An antibody against this site on an acylphosphatase from Actinomycetota has to satisfy several kinds of chemistry at once. A helix presents aromatic side chains that need a nonpolar partner, nearby arginines need polar ones, and the neighboring glycine-containing loops offer much of their surface as bare backbone.

The target sequence is MSAVVRVHVLVSGHVQGVGYRWFVRGLADAAGLAGSARNLPDGRVEVELEGPADDVRAVVAALEGPRAPGAVTGVTREERPVQGGRGFTTG

The starting Fv is VH: EVQLVESGAEVKKPGSSVKVSCKASGGTSDNYVLSWVRQAPGQGLEWMGGILFEFGSGNYAQKFQGRVTITADRSTSTVYMELSGLRSEDTAVYYCARSDGNLMIGEIDLWGRGTLVTVSS VL: QSVLTQPPSASGTPGQRVTISCSGSSSNIGLSDVYWYQQLPGTAPKLLIYRDDERPSGVPDRFSGSKSGTSASLAISGLRSEDEADYYCATIDDSLDAGVFGGGTKLTVL

Backbone model:
């Protein structure tokens, strides 16, 4: 059982208006992760993921993987304090 | 070579539920979106929601939130749409529609023939 | 009412060019690709134009799409009687987080 982590991810590229937030929710729900995905005014998608470190790492990798819709040009990540929430939301 | 085969027409009473199936015939990958689009008599097309088939993750139009559930059975390559609390205005043809990739409504290249659901009062 | 506005009808005579407009907003057409669907009487819709201006295999080149700002247009040149159909624009609306169709345009060939 991996330690629980929370990461903040910023996804750059042609990632709004392509179903990207729905894709991220699908990944997170399949992995049982908590968090959120929301469109930012600057065109990026902000993703928060919380759960076992190995599962979070796998989902973060998939954010720019071949199944991702649109065209990802960059992913940055930063660790955040665990919040203990459940479920995944989009905004 | 893929075809979408929808279940047959249904006549329902107000207040009941309907569950329409859509089976992919022929070999397909799991990496697609299947949407449900309805069309009331003499009216336009209306997107109800869809499902990321591989993950079973649904997304629904706000109008139908709480009344519609879309589920997938990967073992039979079948997607189901269940609509509850039926009213006469739910009388429509219900199309299943598939996009390869991850678009909700764009690049739909495969449509079912449509399932007529009649809600008689 | 759809967030995508199309004229309810359009008409032309054989051989002419007709255009069908689709007006949206910055949350849909201004952000997302536009798709066009043709629906012949009594049939399921068929993809006609994708990604604003591209045609699937099998769609004649007399069908073309364009987009400018928050509006899109479908043009049909060399109009034929078999083009008599309903035409729908479609896109993803970011603020609704949903697919949306325009209200549809009934094209009559006189």
């Amino acid at each position: 059982m991996s330690a629980v982590v929370r990461v903040h991810v910023l996804v750059s590229g042609h990632v709004q208006g392509v179903g990207y937030r729905w894709f991220v929710r699908g990944l997170a729900d399949a992995a049982g992760l908590a968090g959120s995905a929301r469109n930012l005014p600057d065109g990026r998608v902000e993703v928060e993921l919380e759960g076992p470190a190995d599962d979070v790492r796998a989902v973060v990798a998939a954010l720019e993987g071949p199944r991702a819709p649109g065209a990802v040009t960059g992913v940055t990540r930063e660790e955040r304090p665990v919040q203990g929430g459940r479920g995944f939301t989009t905004g | 070579e893929v075809q979408l085969v929808e279940s047959g027409a249904e006549v329902k009473k107000p207040g009941s539920s309907v569950k329409v199936s859509c089976k992919a015939s022929g070999g397909t990958s799991d990496n697609y979106v299947l949407s449900w689009v309805r069309q009331a008599p003499g009216q336009g097309l209306e997107w109800m929601g869809g499902i990321l088939f591989e993950f079973g993750s649904g997304n629904y139009a706000q109008k139908f939130q709480g009344r519609v559930t879309i589920t997938a059975d990967r073992s039979t390559s079948t997607v189901y749409m269940e609509l509850s609390g039926l009213r006469s205005e739910d009388t429509a043809v219900y199309y299943c529609a598939r996009s390869d990739g991850n678009l909700m409504i764009g690049e739909i290249d495969l449509w079912g023939r449509g399932t007529l659901v009649t809600v008689s009062s | 009412q759809s967030v995508l506005t199309q004229p309810p009808s359009a008409s032309g005579t054989p051989g002419q060019r007709v255009t069908i407009s689709c007006s949206g907003s910055s949350s849909n057409i201004g952000l997302s690709d536009v798709y066009w669907y043709q629906q012949l009487p009594g049939t399921a819709p068929k993809l006609l134009i994708y990604r604003d201006d591209e045609r699937p295999s099998g769609v004649p080149d007399r069908f073309s799409g364009s987009k400018s700002g928050t509006s899109a247009s479908l043009a049909i040149s060399g109009l034929r009687s078999e083009d008599e159909a309903d035409y729908y624009c479609a896109t993803i609306d970011d603020s609704l987080d949903a697919g949306v169709f325009g209200g549809g345009t009934k094209l009559t060939v006189l």

All structures and binding effects here come from computation, not experiment. Binder residues carry H: or L: for the heavy or light chain, target residues have no prefix, and numbering is sequential along each chain.

At the start, H:Val33, H:Leu52, H:Asn59 and H:Met104 gather around the target's Trp22, while H:Phe55 lies along the same helix. H:Glu54 forms a salt bridge with Arg67, and L:Asp94 and L:Asp97 pair with Arg21. The light chain also covers the loop from Gln16 to Val18. This design is the first reference, and each substitution is made on the reference of the moment.

With H:G58P, in CDR-H2, the design is predicted to bind more strongly than the reference. Glycine and proline both make a backbone hydrogen bond to Arg25, so no new contact accounts for the gain. Proline may restrict a flexible backbone to a shape that suits binding. This design becomes the reference.

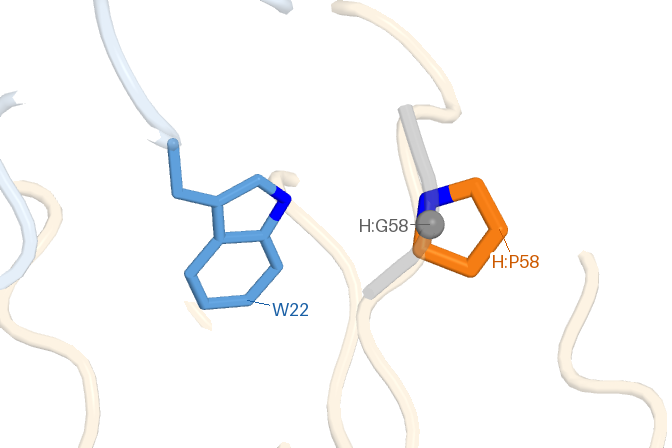
H:G58P is shown near Trp22, with the old residue in gray, the new one in orange and the target in blue. Each close-up shows one of several predicted models, with close polar atoms joined by dashes; some don't hold up in repeat predictions, and the text doesn't count them.

From what the model says, H:P58K likely diminishes binding. The backbone bond to Arg25 survives, but H:Asn102 loses its hydrogen bond to the Arg67 backbone, while H:Ser57 gains one to Trp22 and H:Leu103 meets Phe23. Giving up the ring's restraint is a plausible cost, and proline stays.

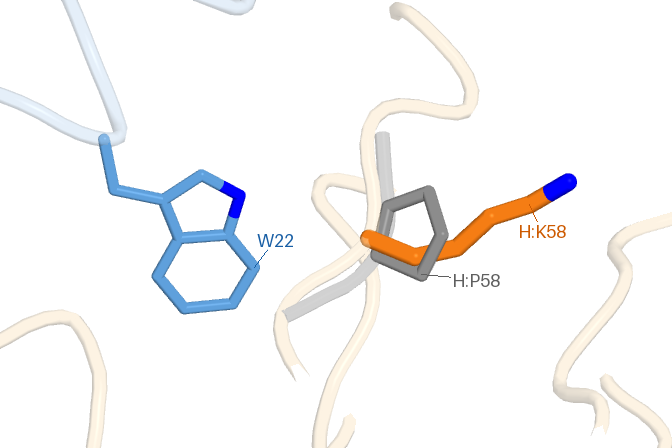
H:P58K is shown near the target's Trp22.

For H:N59Y, the computed call on binding is strongly unfavorable. This CDR-H2 asparagine rests against Trp22, and tyrosine reaches Arg25 as well. Elsewhere H:Leu103 picks up Val18, but H:Phe55 comes away from Phe23. The larger ring may win its extra contact by unsettling the loop's fit along the helix.

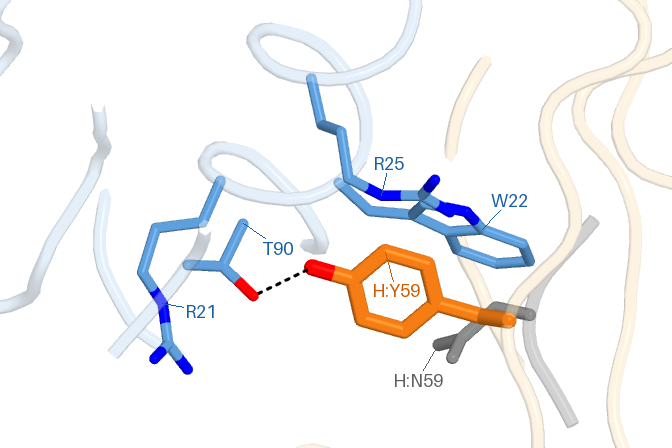
H:N59Y is shown with Arg21, Trp22, Arg25 and Thr90 of the target.

In this model, H:L52V appears to leave the antibody much worse at binding. Valine still touches Trp22 from CDR-H2, as leucine does, and H:Asn102 gains contact with Pro69, so the contacts alone do not explain the drop. The shorter side chain probably fills the space beside the indole less well.

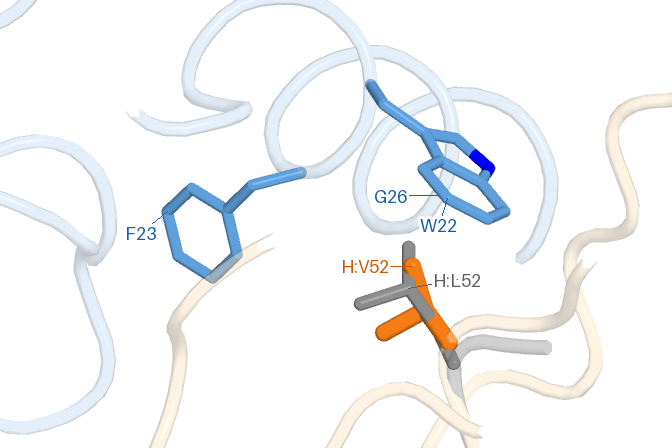
H:L52V is shown with the target's Trp22, Phe23 and Gly26.

Compared with the reference, L:L31Y produces about equivalent predicted binding. The CDR-L1 leucine lies against Gln16, whereas tyrosine only grazes it. The aromatic ring seems to be accommodated without adding anything useful, and the reference is unchanged.

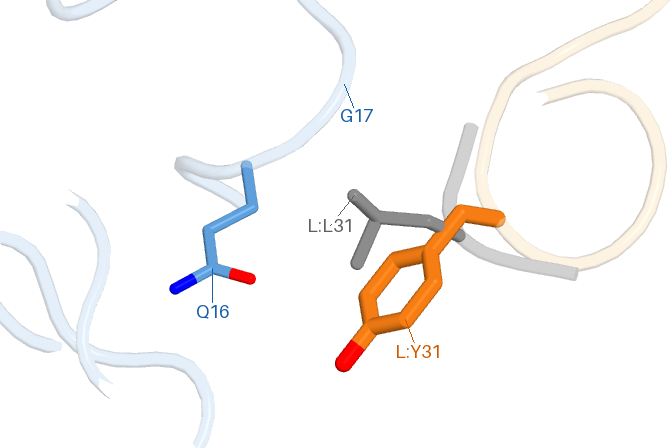
L:L31Y is shown beside Gln16 and Gly17 of the target.

H:I51S likely makes a far poorer binder than the reference. This CDR-H2 isoleucine only brushes Trp22, and serine has no lasting target contact. Yet H:Ser57 loses its backbone hydrogen bond to Trp22, and L:Ile92 leaves Gly17. Such effects at a distance suggest that isoleucine's nonpolar bulk supports the binding surface from behind.

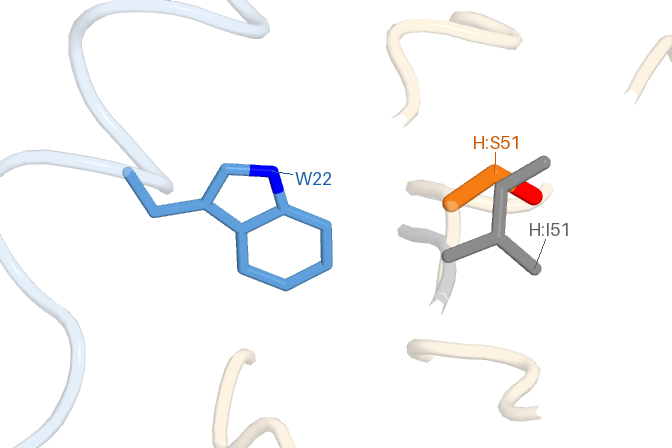
H:I51S is shown with the target's Trp22.

The design carrying H:S57L is predicted to bind more weakly than the reference. Leucine keeps serine's backbone bond from CDR-H2 to Trp22 and adds packing against Trp22 and Arg25, while CDR-H3 gains contacts with Phe23 and Val18. However, the hydrogen bonds from H:Pro58 to Arg25 and from H:Asn102 to Arg67 disappear, as does the contact of L:Ile92 with Val18. The added nonpolar surface apparently fails to repay those losses.

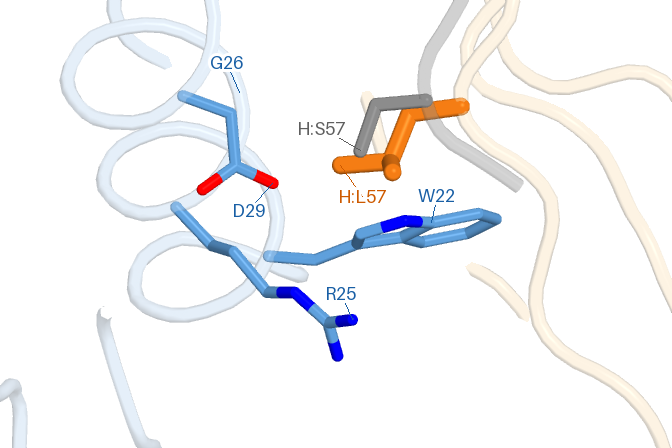
H:S57L is shown with Trp22, Arg25, Gly26 and Asp29 of the target.

By the model's account, H:L52F likely weakens binding. Phenylalanine keeps leucine's contact with Trp22 and extends to Phe23, but H:Asn31 parts from Arg67. The penalty is smaller than valine's, as though extra bulk here is easier to absorb than too little. Leucine stays.

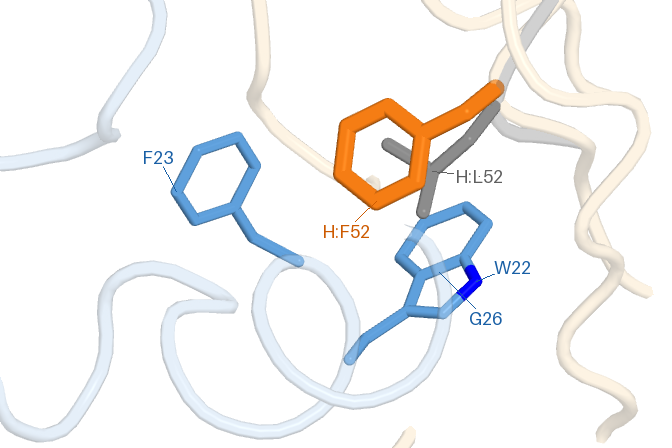
H:L52F is shown beside the target's Trp22, Phe23 and Gly26.

For L:I92W, the predicted effect on binding is roughly neutral. In CDR-L3, isoleucine covers Gly17 and Val18, whereas tryptophan covers Gly17, Gly19 and Trp22. H:Asn59 gains a hydrogen bond to Arg25, but H:Met104 loses Trp22 and H:Asn102 loses its bond to the Arg67 backbone. This looks like an even trade, and it is not carried forward.

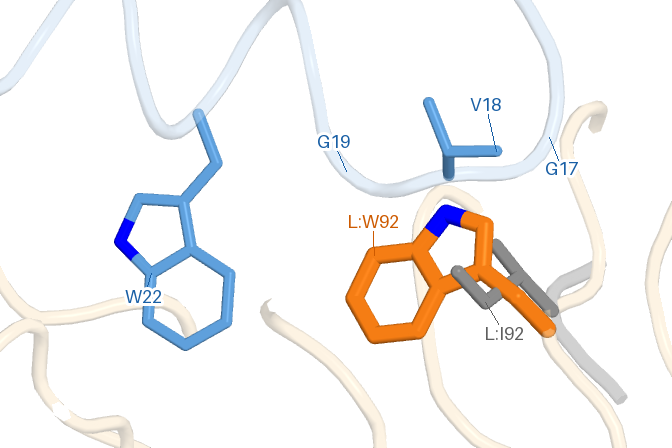
L:I92W is shown with Gly17, Val18, Gly19 and Trp22 of the target.

In this model, L:L31I appears to leave the antibody better at binding. Both isomers lie against Gln16, so the contacts offer no clear cause. Branching closer to the backbone may give a snugger fit or a steadier CDR-L1 than leucine or tyrosine does. This design, which also carries H:Pro58, becomes the reference.

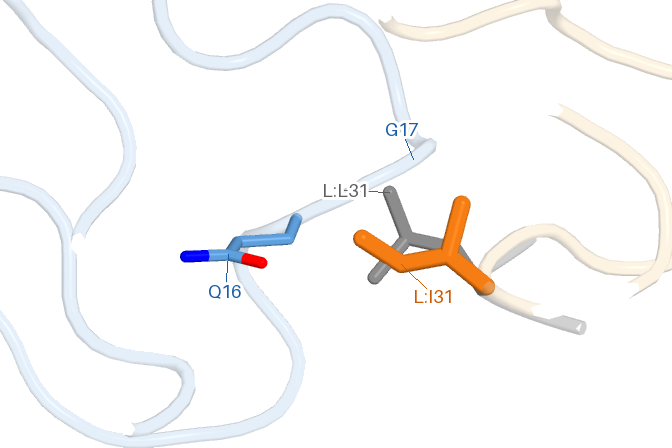
L:L31I is shown beside the target's Gln16 and Gly17.

Set against the new reference, H:N31D produces looser predicted binding. In CDR-H1, aspartate keeps asparagine's packing against Arg67 and adds a salt bridge to it, while H:Met104 loses Gly19. Arg67 already has H:Glu54 as a partner, so another carboxylate may not recover the cost of shedding its water.

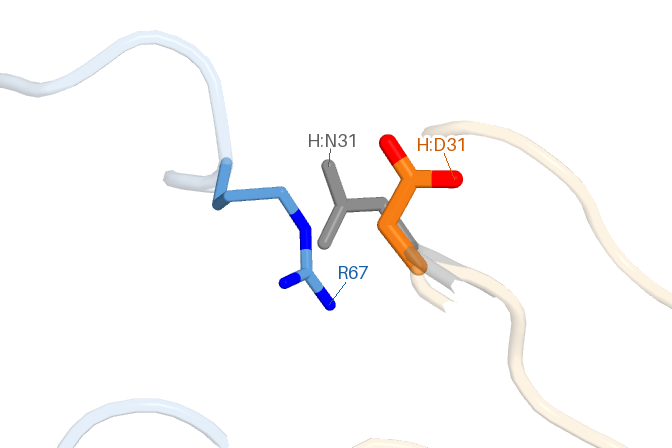
H:N31D is shown with the target's Arg67.

H:L52K likely gives a much poorer binder than the reference. Leucine's packing against Trp22 gives way to glancing contacts with Trp22, Phe23 and Arg67, and H:Met104 again loses Gly19. A positive charge is presumably ill suited to a largely nonpolar space with an arginine at its edge.

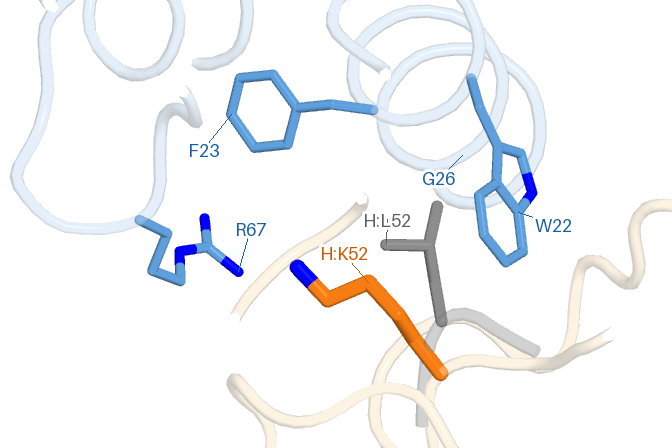
H:L52K is shown with Trp22, Phe23, Gly26 and Arg67 of the target.

With H:I51N, the design is expected to bind far more weakly than the reference. Either residue only skims Trp22, but now H:Leu52 loses its packing there, H:Pro58 its bond to Arg25, and L:Ile31 its contact with Gln16. As with serine, a polar replacement disturbs other residues, which strengthens the case for a structural role.

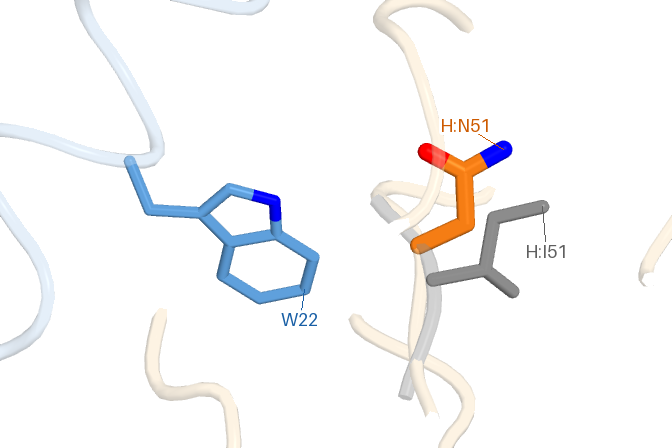
H:I51N is shown near the target's Trp22.

The model suggests that H:N31K likely diminishes binding. Lysine lies against Arg67 as asparagine does, but L:Ile31 loses Gln16 and L:Asp33 loses a hydrogen bond to His14. Repulsion from Arg67 could contribute, although aspartate also does worse, so the broader inference is that a compact, neutral amide suits this spot better than either charge.

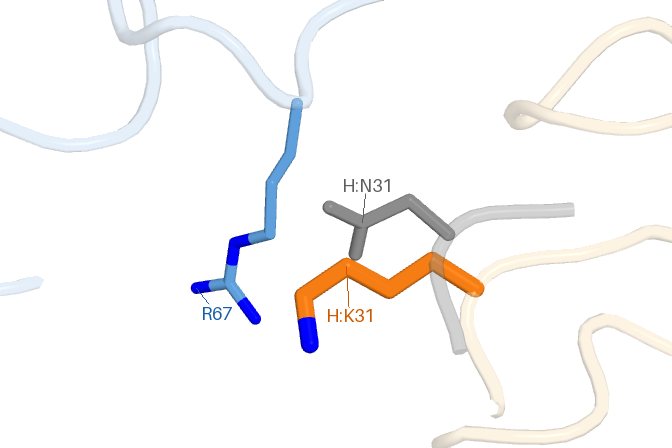
H:N31K is shown beside the target's Arg67.

For H:L52P, the modelled effect on binding is strongly unfavorable. Proline still meets Trp22, and H:Ser57 gains a hydrogen bond to Asp29, but L:Ile92 loses Gly17. Like valine, proline lacks leucine's reach, and it may also strain the backbone at this point in CDR-H2.

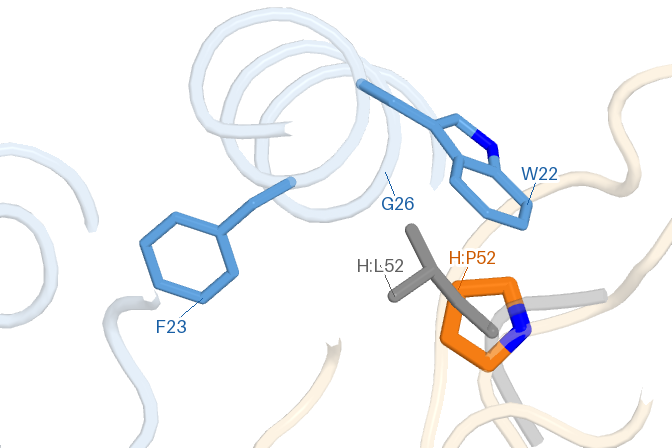
H:L52P is shown with Trp22, Phe23 and Gly26 of the target.

In this model, H:L103E appears to leave binding about where it is. The CDR-H3 leucine touches Val18 and Pro69, while glutamate keeps Pro69, gives up Val18 and hydrogen-bonds to the Gly70 backbone. The polar contact seems to offset the lost packing, and the reference keeps leucine.

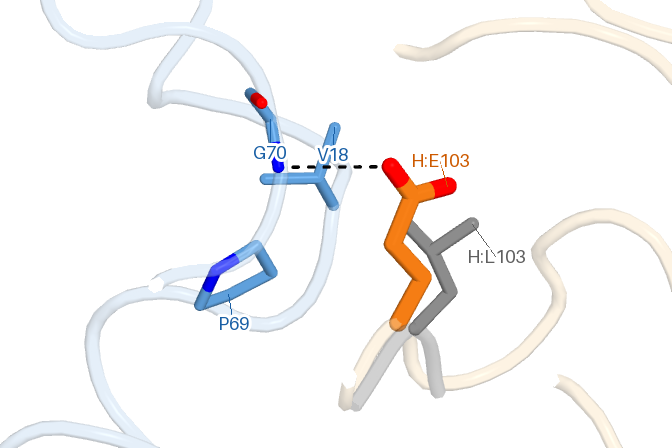
H:L103E is shown with the target's Val18, Pro69 and Gly70.

The best design overall combines H:G58P and L:L31I. It is predicted to bind far better than the starting Fv, and its interface is modelled with confidence.

Its sequence is VH: EVQLVESGAEVKKPGSSVKVSCKASGGTSDNYVLSWVRQAPGQGLEWMGGILFEFGSPNYAQKFQGRVTITADRSTSTVYMELSGLRSEDTAVYYCARSDGNLMIGEIDLWGRGTLVTVSS VL: QSVLTQPPSASGTPGQRVTISCSGSSSNIGISDVYWYQQLPGTAPKLLIYRDDERPSGVPDRFSGSKSGTSASLAISGLRSEDEADYYCATIDDSLDAGVFGGGTKLTVL

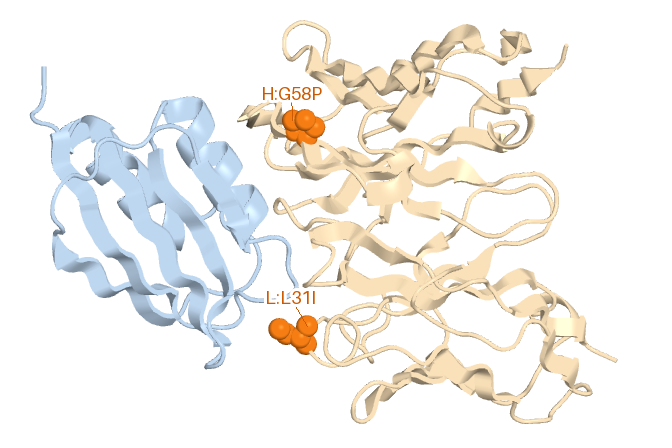
The final complex is shown with the target in pale blue, the binder in pale orange, and the side chains introduced by H:G58P and L:L31I as orange spheres.

The predictions favor a closely fitted, mostly nonpolar surround for Trp22, built from H:Val33, H:Leu52, H:Asn59 and H:Met104, with H:Phe55 lying across Phe23, Gly26 and Leu27. Heavy-chain position 52 does best with leucine's size and aliphatic character. Around it, CDR-H2 prefers the nonpolar H:Ile51, the small H:Ser57 and the rigid H:Pro58, the last two making backbone hydrogen bonds to the helix.

The favored design meets Arg67 with the acidic H:Glu54 and the neutral H:Asn31 and H:Asn102, and meets Arg21 with L:Asp94 and L:Asp97. The branched L:Ile31 lies against Gln16, with L:Ser32 on Gly17 and L:Asp33 bonded to His14. L:Ile92 and H:Leu103 allow some latitude, each accepting one quite different side chain without predicted gain. The predictions argue against shortening, enlarging or charging H:Leu52, making H:Ile51 polar, charging H:Asn31, and adding bulk at H:Ser57 or H:Asn59, even where the substitution brings a new contact of its own.